Side-chain swaps in a nanobody against a NIPSNAP domain-containing protein

The target is a NIPSNAP domain-containing protein from Candidatus Thorarchaeota: MAIYMLYRTKSKDEKSGELNELREEFEGIYKKYKVNIIGFWETADDPSEVYYISKYEDEADYKSTTDQLRSDERYAELTKKLEEVRLDFQAVKLTPLWIPE

The starting nanobody, numbered sequentially along its chain, is: QVQLVESGGGLVQAGDSLRLSCAASGLTFSDYFMGWFRQAPGREREFVASISDSGNTYYGTDSVKGRFAISRDNAKNTMYLQMNSLKPEDTAVYYCAAINSDSFDPFWHYWGQGTQVTVSS

Predicted structure:
């Protein structure tokens, strides 16, 4: 069963530029590990708040991918920087009810 | 209450070996992804090695690969870092970190206070 993960990050208002730079760097890491990113969005009229969704084939794919990410040196560096600028972070596991073509 | 306590640091000579230990309490150790980080003065904290709940091991840069070996003993709730052929550039405070393997959070949740490793030339 496919797994979708929804992530939300809210930064300090004065740090929204840094958040956007980090987002760009994270995209490179996700490409390196072939993470299936459905998209990145910002909240309308609020560049300090971003959302993204990733898709995994199943629980094993999710665990394998996240184990590799947690063990990547650049990923660890980027997540430390993210923690310094964030006010809030949420991750929600989603099970599809309907995915249009 | 989760606690991570590093031990085994100290002053050694270049070429020596040292084994660090991280004793964990307040958690079900076998459910946790464990890692070692280090920070030298004036530098950013860097990833050294990690070991998954399943025992898979991962290493940072080429400079530590082949010299350092991470391991865990779930019966003792302890993670180890064997450091061989130490160089002055390995001088740093070494931190142990943990995150539940089921966590969806990208941040390492628990950190130790660190143990100093100093390698003199």

Every structure and outcome here reflects how a predictive model sees the interface, and none is a laboratory measurement.

Q: What happens when the nanobody takes Ser54→Ala in CDR2 and Ser101→Asn in CDR3?

A: This mutant is computed to be unfavorable relative to the start, and it is dropped. One swap removes a hydroxyl, and the other trades a hydroxyl for a larger amide. Neither design can be placed reliably on the target, so there are no contacts to explain the difference.

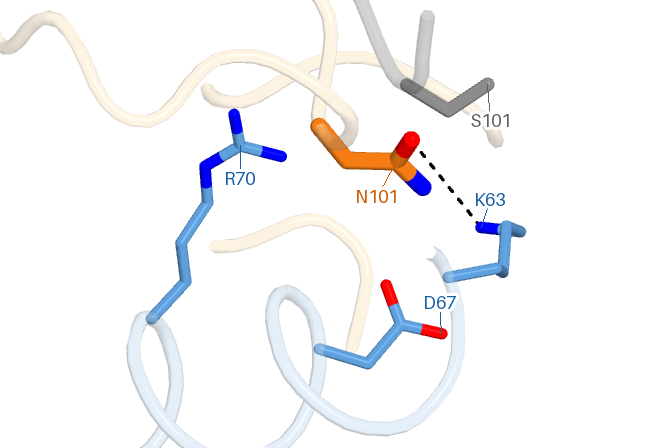
Ser101→Asn, with the old side chain in gray, the new one in orange, and target Lys63, Asp67 and Arg70 in blue. Here and below, any dashes link polar atoms that lie close in one sampled model; the description keeps to bonds found in a majority of the models.

Q: What about Phe33→Trp in CDR1 with Tyr58→Leu in CDR2?

A: The pair is expected to reduce affinity, so we keep the starting design. Position 33 gains a larger ring system, while position 58 loses both ring and hydroxyl. The binding mode remains uncertain, and with it the cause.

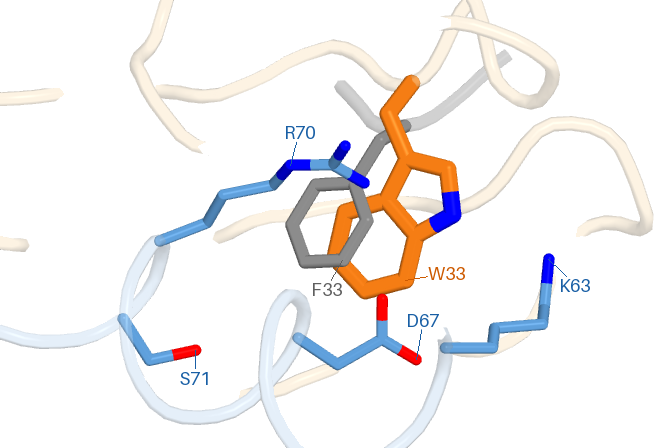
Phe33→Trp with target Lys63, Asp67, Arg70 and Ser71.

Q: Suppose the same positions take Phe33→Tyr and Tyr58→Phe instead?

A: This too is computed to be unfavorable, and the start stays. Both rings survive, with a hydroxyl added to one and removed from the other. Without a dependable model of the complex, we cannot tell which change matters.

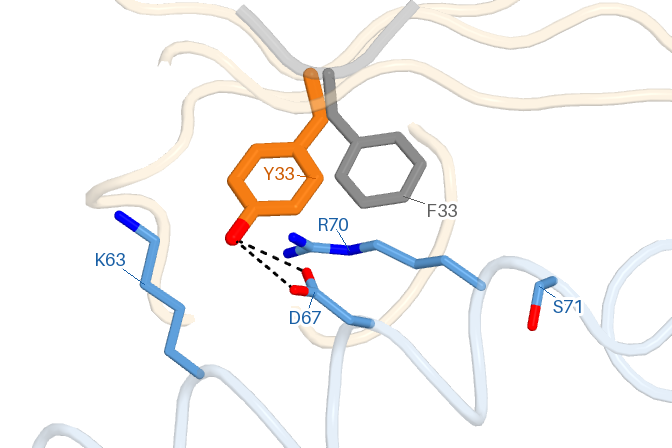
Phe33→Tyr with target Lys63, Asp67, Arg70 and Ser71.

Q: How does the nanobody fare with Ser54→Asp in CDR2 and Pro106→Leu in CDR3?

A: These swaps are expected to enhance affinity, and the mutant becomes the best design so far. A well-defined complex now appears. Binder Asp54 forms a salt bridge with target Lys63, while binder Leu106 rests against Thr66, Leu69 and Tyr75 on the target's helices. A matched charge and a hydrophobic anchor are both plausible reasons, but they arrive together, so neither gets sole credit.

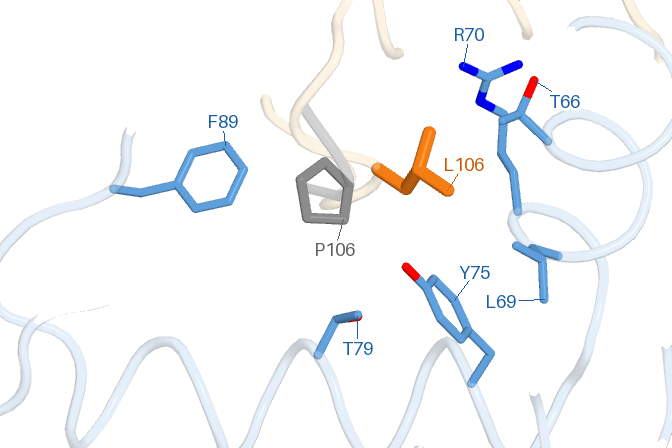
Pro106→Leu with target Thr66, Leu69, Arg70 and Tyr75.

Q: Building on that design, what do Ser103→Asp and Phe104→Pro do in CDR3?

A: They are computed to be favorable, and both are carried forward. Binder Phe104 lies against target Met5, Tyr62, Ala91 and Lys93, whereas proline keeps only Ala91. Position 103 just grazes target Arg70 before and after, and binder Leu106 now contacts that arginine too. Lost packing hardly explains a gain. Proline may hold the loop in a useful shape, or aspartate may suit the nearby positive charge.

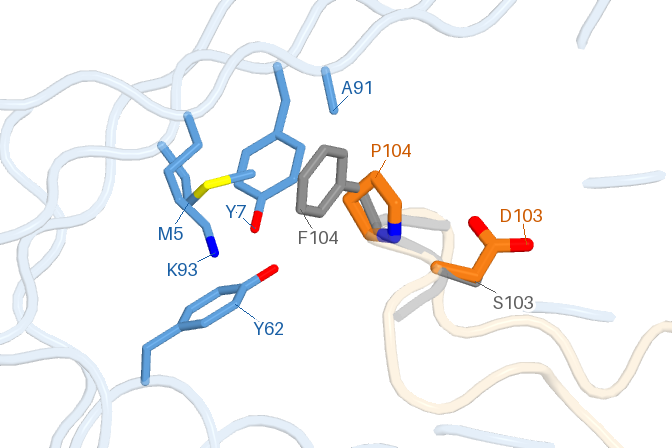
Phe104→Pro and Ser103→Asp with target Met5, Tyr62, Ala91 and Lys93.

Q: What follows from Phe33→Ala in CDR1 and Ser52→Gly in CDR2?

A: Reduced affinity is expected, and the best design so far stands. The binder's Phe33 ring covers target Asp67 and Arg70, but alanine scarcely reaches the arginine. Glycine loses the serine's faint contact with target Asp67. Binder Asp54 gains packing against target Lys63 but also sits near the negative Asp67. Lost ring contact and charge repulsion could both contribute.

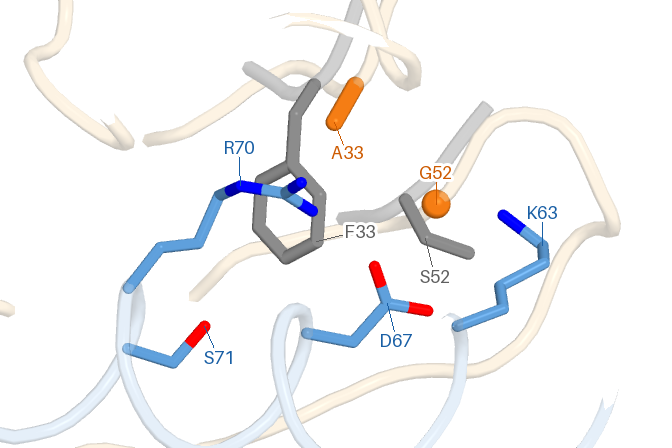
Phe33→Ala and Ser52→Gly with target Lys63, Asp67, Arg70 and Ser71.

Q: How about Asp105→Tyr and Phe107→Leu, both in CDR3?

A: The mutant is computed to be strongly unfavorable and is set aside. Tyrosine still meets target Phe89, but the aspartate's salt bridge to target Arg86 is gone. Where binder Phe107 touches target Thr79, Leu82, Glu83 and Arg86, leucine reaches only Glu83. In the nanobody framework, Phe37 loses target Ala76, and Glu44 comes near the like-charged target Glu77. The broken salt bridge is a likely cost, though it is not tested alone.

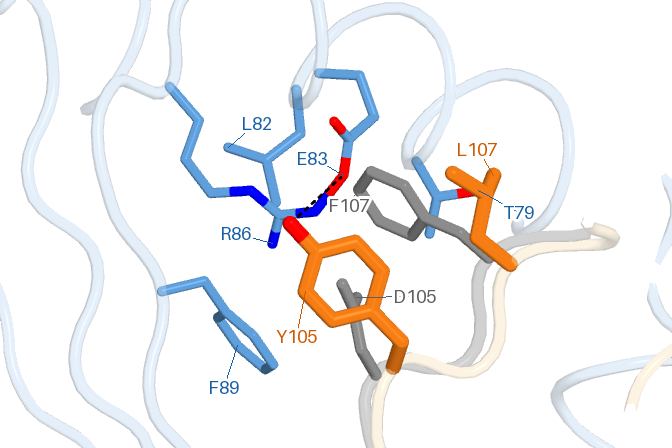
Phe107→Leu and Asp105→Tyr with target Thr79, Leu82, Glu83, Arg86 and Phe89.

Q: What would you predict for Asp103→Leu and Leu106→Ile in the same loop?

A: They are expected to reduce affinity sharply, and neither is kept. Binder Leu106 nestles among target Thr66, Leu69, Arg70 and Tyr75, but the mutant has no reliable placement at all. Isoleucine branches closer to the backbone and may fit that site poorly. Removing the negative charge near target Arg70 may also matter.

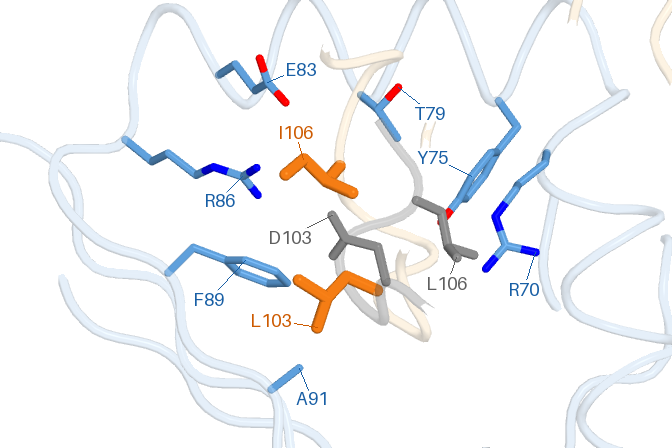
Leu106→Ile and Asp103→Leu with target Arg70, Tyr75, Thr79 and Phe89.

Q: Where do Phe33→Val in CDR1 and Asp54→Tyr in CDR2 take us?

A: The combination is computed to be unfavorable, so it is left behind. Valine keeps contact with target Arg70 but loses Asp67. Tyrosine gives up the salt bridge to target Lys63, instead leaning on that lysine and hydrogen-bonding to target Asp67. Binder Phe107 also loses target Leu82 and Arg86. The new hydrogen bond apparently cannot repay these losses.

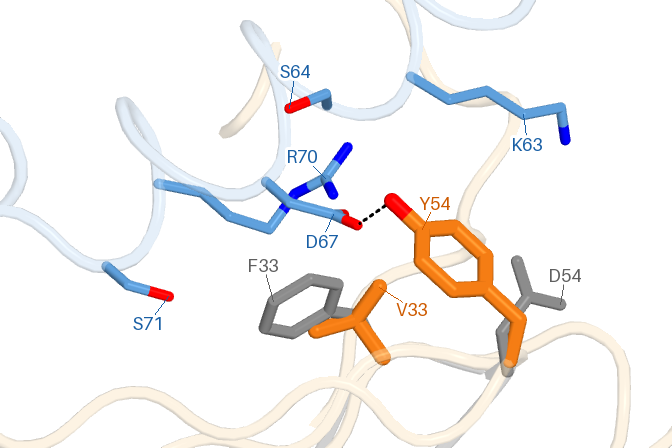
Phe33→Val and Asp54→Tyr with target Lys63, Asp67 and Arg70.

Q: What if Asp53→Gly in CDR2 joins Ser101→Leu and Pro104→Glu in CDR3?

A: A large reduction in affinity is expected, and all three are discarded. Glycine removes binder Asp53's salt bridge to target Lys63, along with its awkward closeness to target Asp67. Position 101 still only brushes target Arg70, and position 104 still meets target Ala91. Binder Ile99 gains contact with target Arg70, while binder Glu44 nears target Glu77. The missing salt bridge or looser loops may be responsible.

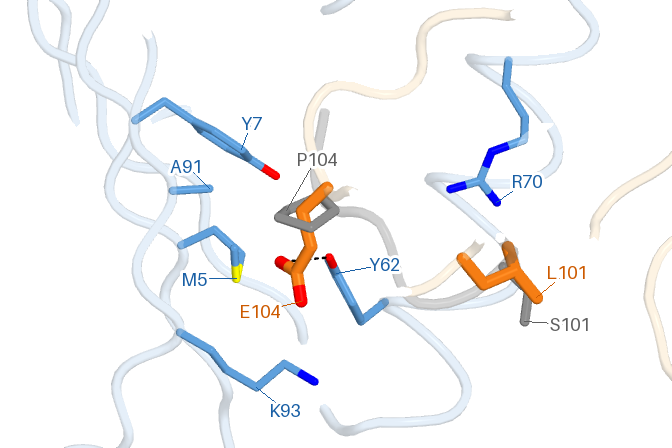
Pro104→Glu and Ser101→Leu with target Met5, Arg70, Ala91 and Lys93.

Q: How do Ile99→Val and Phe107→Lys in CDR3 compare with the best design so far?

A: They are expected to enhance affinity, and both are adopted. Position 99 remains at the edge of contact with target Arg70. Lysine gives up the ring's contacts with target Thr79, Leu82 and Arg86 but stays against Glu83, where its positive charge plausibly helps. Binder Asp103 also gains a backbone hydrogen bond to target Arg70. Binder Glu44 approaches target Glu77 here too, so that pairing need not spoil a design.

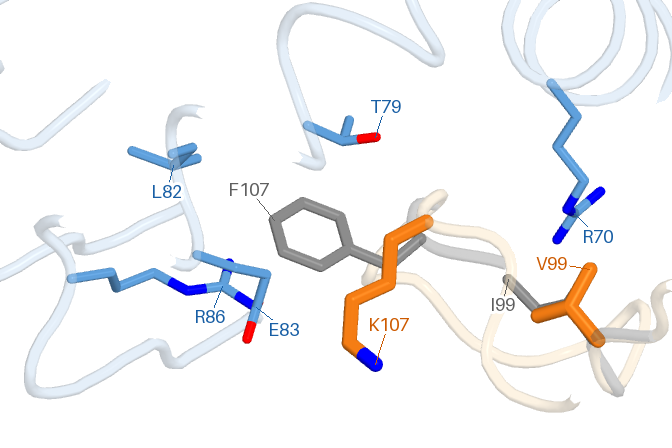
Phe107→Lys and Ile99→Val with target Arg70, Thr79, Leu82, Glu83 and Arg86.

Q: What comes of Asn56→Thr in CDR2 with Asp102→Ser and His109→Asp in CDR3?

A: This mutant is computed to be favorable and becomes the best design so far. None of the old side chains holds a steady contact, and of the new ones only Ser102 even skims the target, at Arg70. The effect seems indirect. Binder Ser52 gains hydrogen bonds to target Lys63 and Asp67, and framework Phe47 gains a backbone hydrogen bond to target Glu73, although binder Asp54 loses its salt bridge.

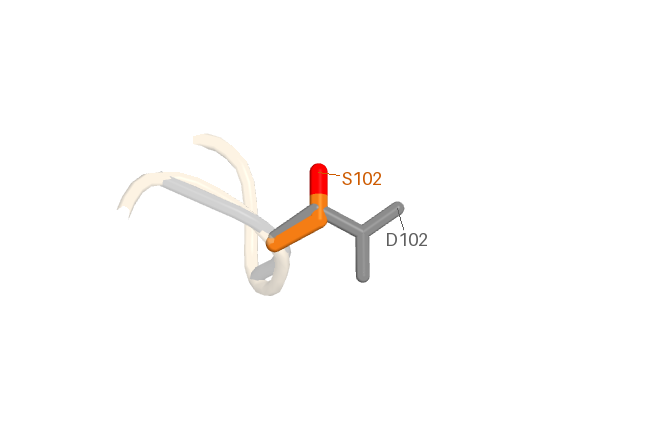
Asp102→Ser, with no target residue near enough to be drawn.

Q: And if we make Tyr58→Ile in CDR2 and Asp105→Leu in CDR3?

A: The result is computed to be highly unfavorable and is not retained. Binder Tyr58 spreads across target Asp67, Gln68 and Ser71, while binder Asp105 pairs with target Arg86 and touches Phe89. After the swaps, the model finds no convincing complex. Aliphatic side chains offer neither a flat ring nor a charge, and either loss could be decisive.

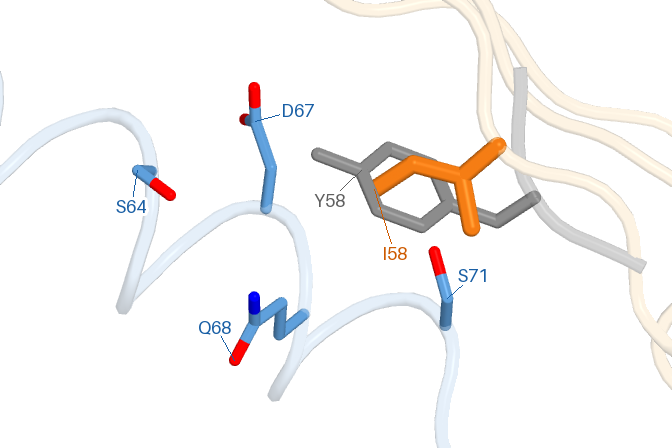
Tyr58→Ile with target Ser64, Asp67, Gln68 and Ser71.

Q: What is the effect of Pro104→Tyr and Lys107→Val in CDR3?

A: The pair is expected to reduce affinity greatly, so proline and lysine stay. Tyrosine adds target Met5 and Lys93 to the Ala91 contact. Valine touches target Thr79 and Glu83 but cannot form the salt bridge to Glu83 that binder Lys107 by now makes. Elsewhere in the binder, Asp54 regains its salt bridge, Glu46 presses against target Glu73, and Phe47 loses its hydrogen bond there. Charge pairing or loop shape may count for more than added packing.

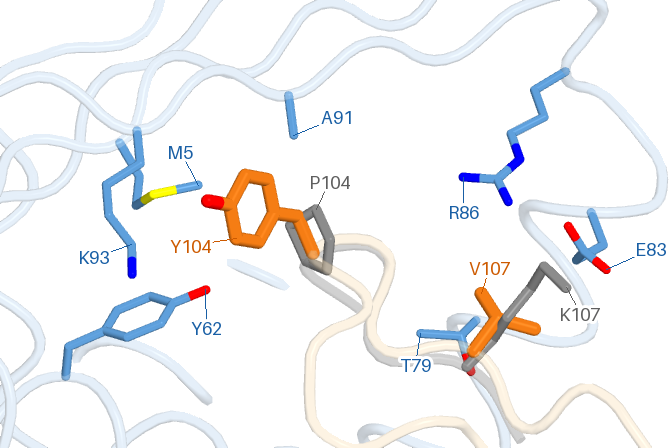
Pro104→Tyr and Lys107→Val with target Met5, Thr79, Glu83, Ala91 and Lys93.

Q: How does CDR3 respond to Val99→Tyr and Pro104→Trp?

A: These swaps are computed to be very unfavorable, and we keep neither. The old residues make modest contacts, valine grazing target Arg70 and proline resting on target Ala91. With two bulky rings, the nanobody's position becomes uncertain. Crowding or a changed loop shape is possible, but no contacts confirm either.

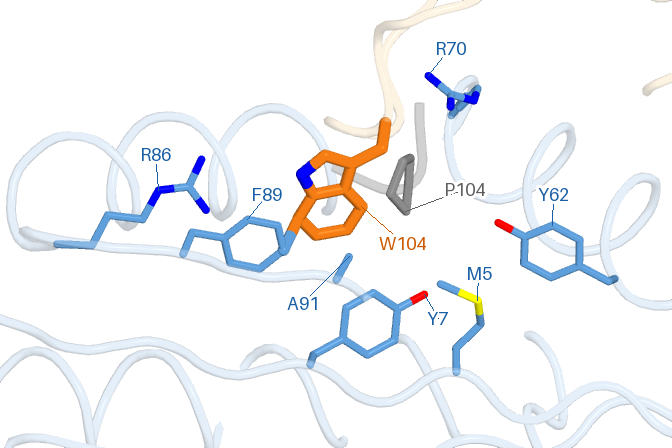
Pro104→Trp with target Met5, Tyr7, Tyr62 and Ala91.

Q: What do you expect from Tyr58→Phe in CDR2 and Leu106→Trp in CDR3?

A: They are expected to reduce affinity substantially, and the best design so far is unchanged. Phenylalanine preserves the contacts with target Asp67, Gln68 and Ser71. Tryptophan keeps target Tyr75 but trades Thr66, Leu69 and Arg70 for the target's Tyr7, Tyr52, Thr79 and Leu82. Binder Trp108 stops packing against target Arg70, and binder Phe47 loses its hydrogen bond. This suggests tryptophan is too large for the leucine's site, though the lost hydroxyl may contribute.

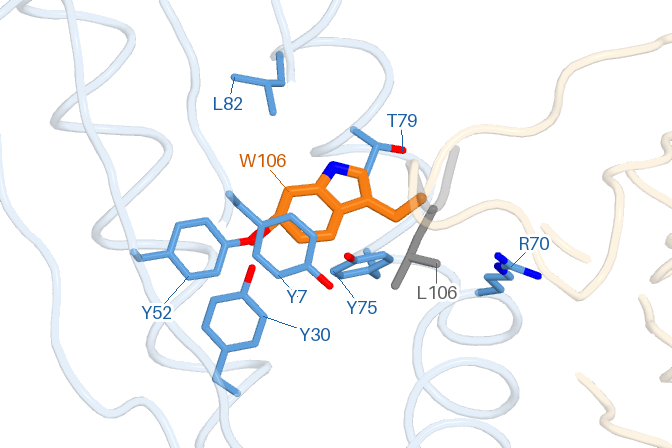
Leu106→Trp with target Tyr7, Tyr52, Arg70, Tyr75, Thr79 and Leu82.

The best design overall carries Ser54→Asp, Asn56→Thr, Ile99→Val, Asp102→Ser, Ser103→Asp, Phe104→Pro, Pro106→Leu, Phe107→Lys and His109→Asp. It has a confidently modelled interface and is computed to be far more favorable than the start: QVQLVESGGGLVQAGDSLRLSCAASGLTFSDYFMGWFRQAPGREREFVASISDDGTTYYGTDSVKGRFAISRDNAKNTMYLQMNSLKPEDTAVYYCAAVNSSDPDLKWDYWGQGTQVTVSS

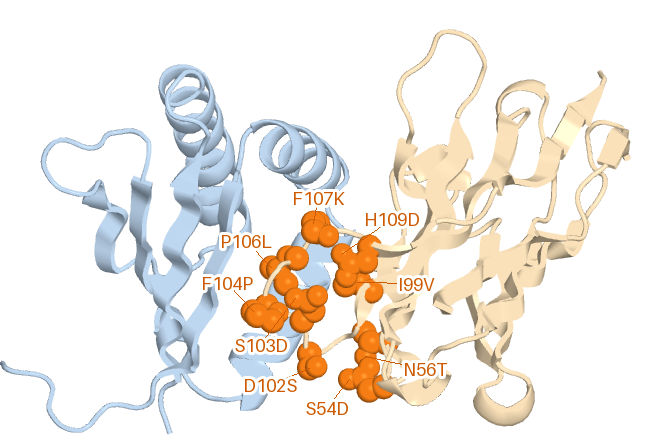
The final complex, with the target pale blue, the binder pale orange and the side chains that differ from the start as orange spheres.

So what does this target want? Because the swaps come in groups, the preferences at single positions are inferences. In CDR3, the predictions favor leucine at 106 against target Thr66, Leu69, Arg70 and Tyr75, flanked by complementary charges: aspartate at 105 for target Arg86 and lysine at 107 for target Glu83. They also favor a compact proline at 104, in a loop where binder Ser101, Asp103 and Trp108 all hydrogen-bond with target Arg70.

Outside that loop, they favor phenylalanine at 33 and tyrosine at 58 over the target helix bearing Asp67, with binder Ser52 and Asp53 as polar partners for target Lys63. The nanobody framework contributes too, with Phe37 against target Ala76 and Phe47 against target Ser71 and Glu73. The predictions disfavor mutants that shrink the rings at 33 or 58, remove the charge at 53 or 105, reshape Leu106, or put a large aromatic at 104, even when the new side chain touches more of the target.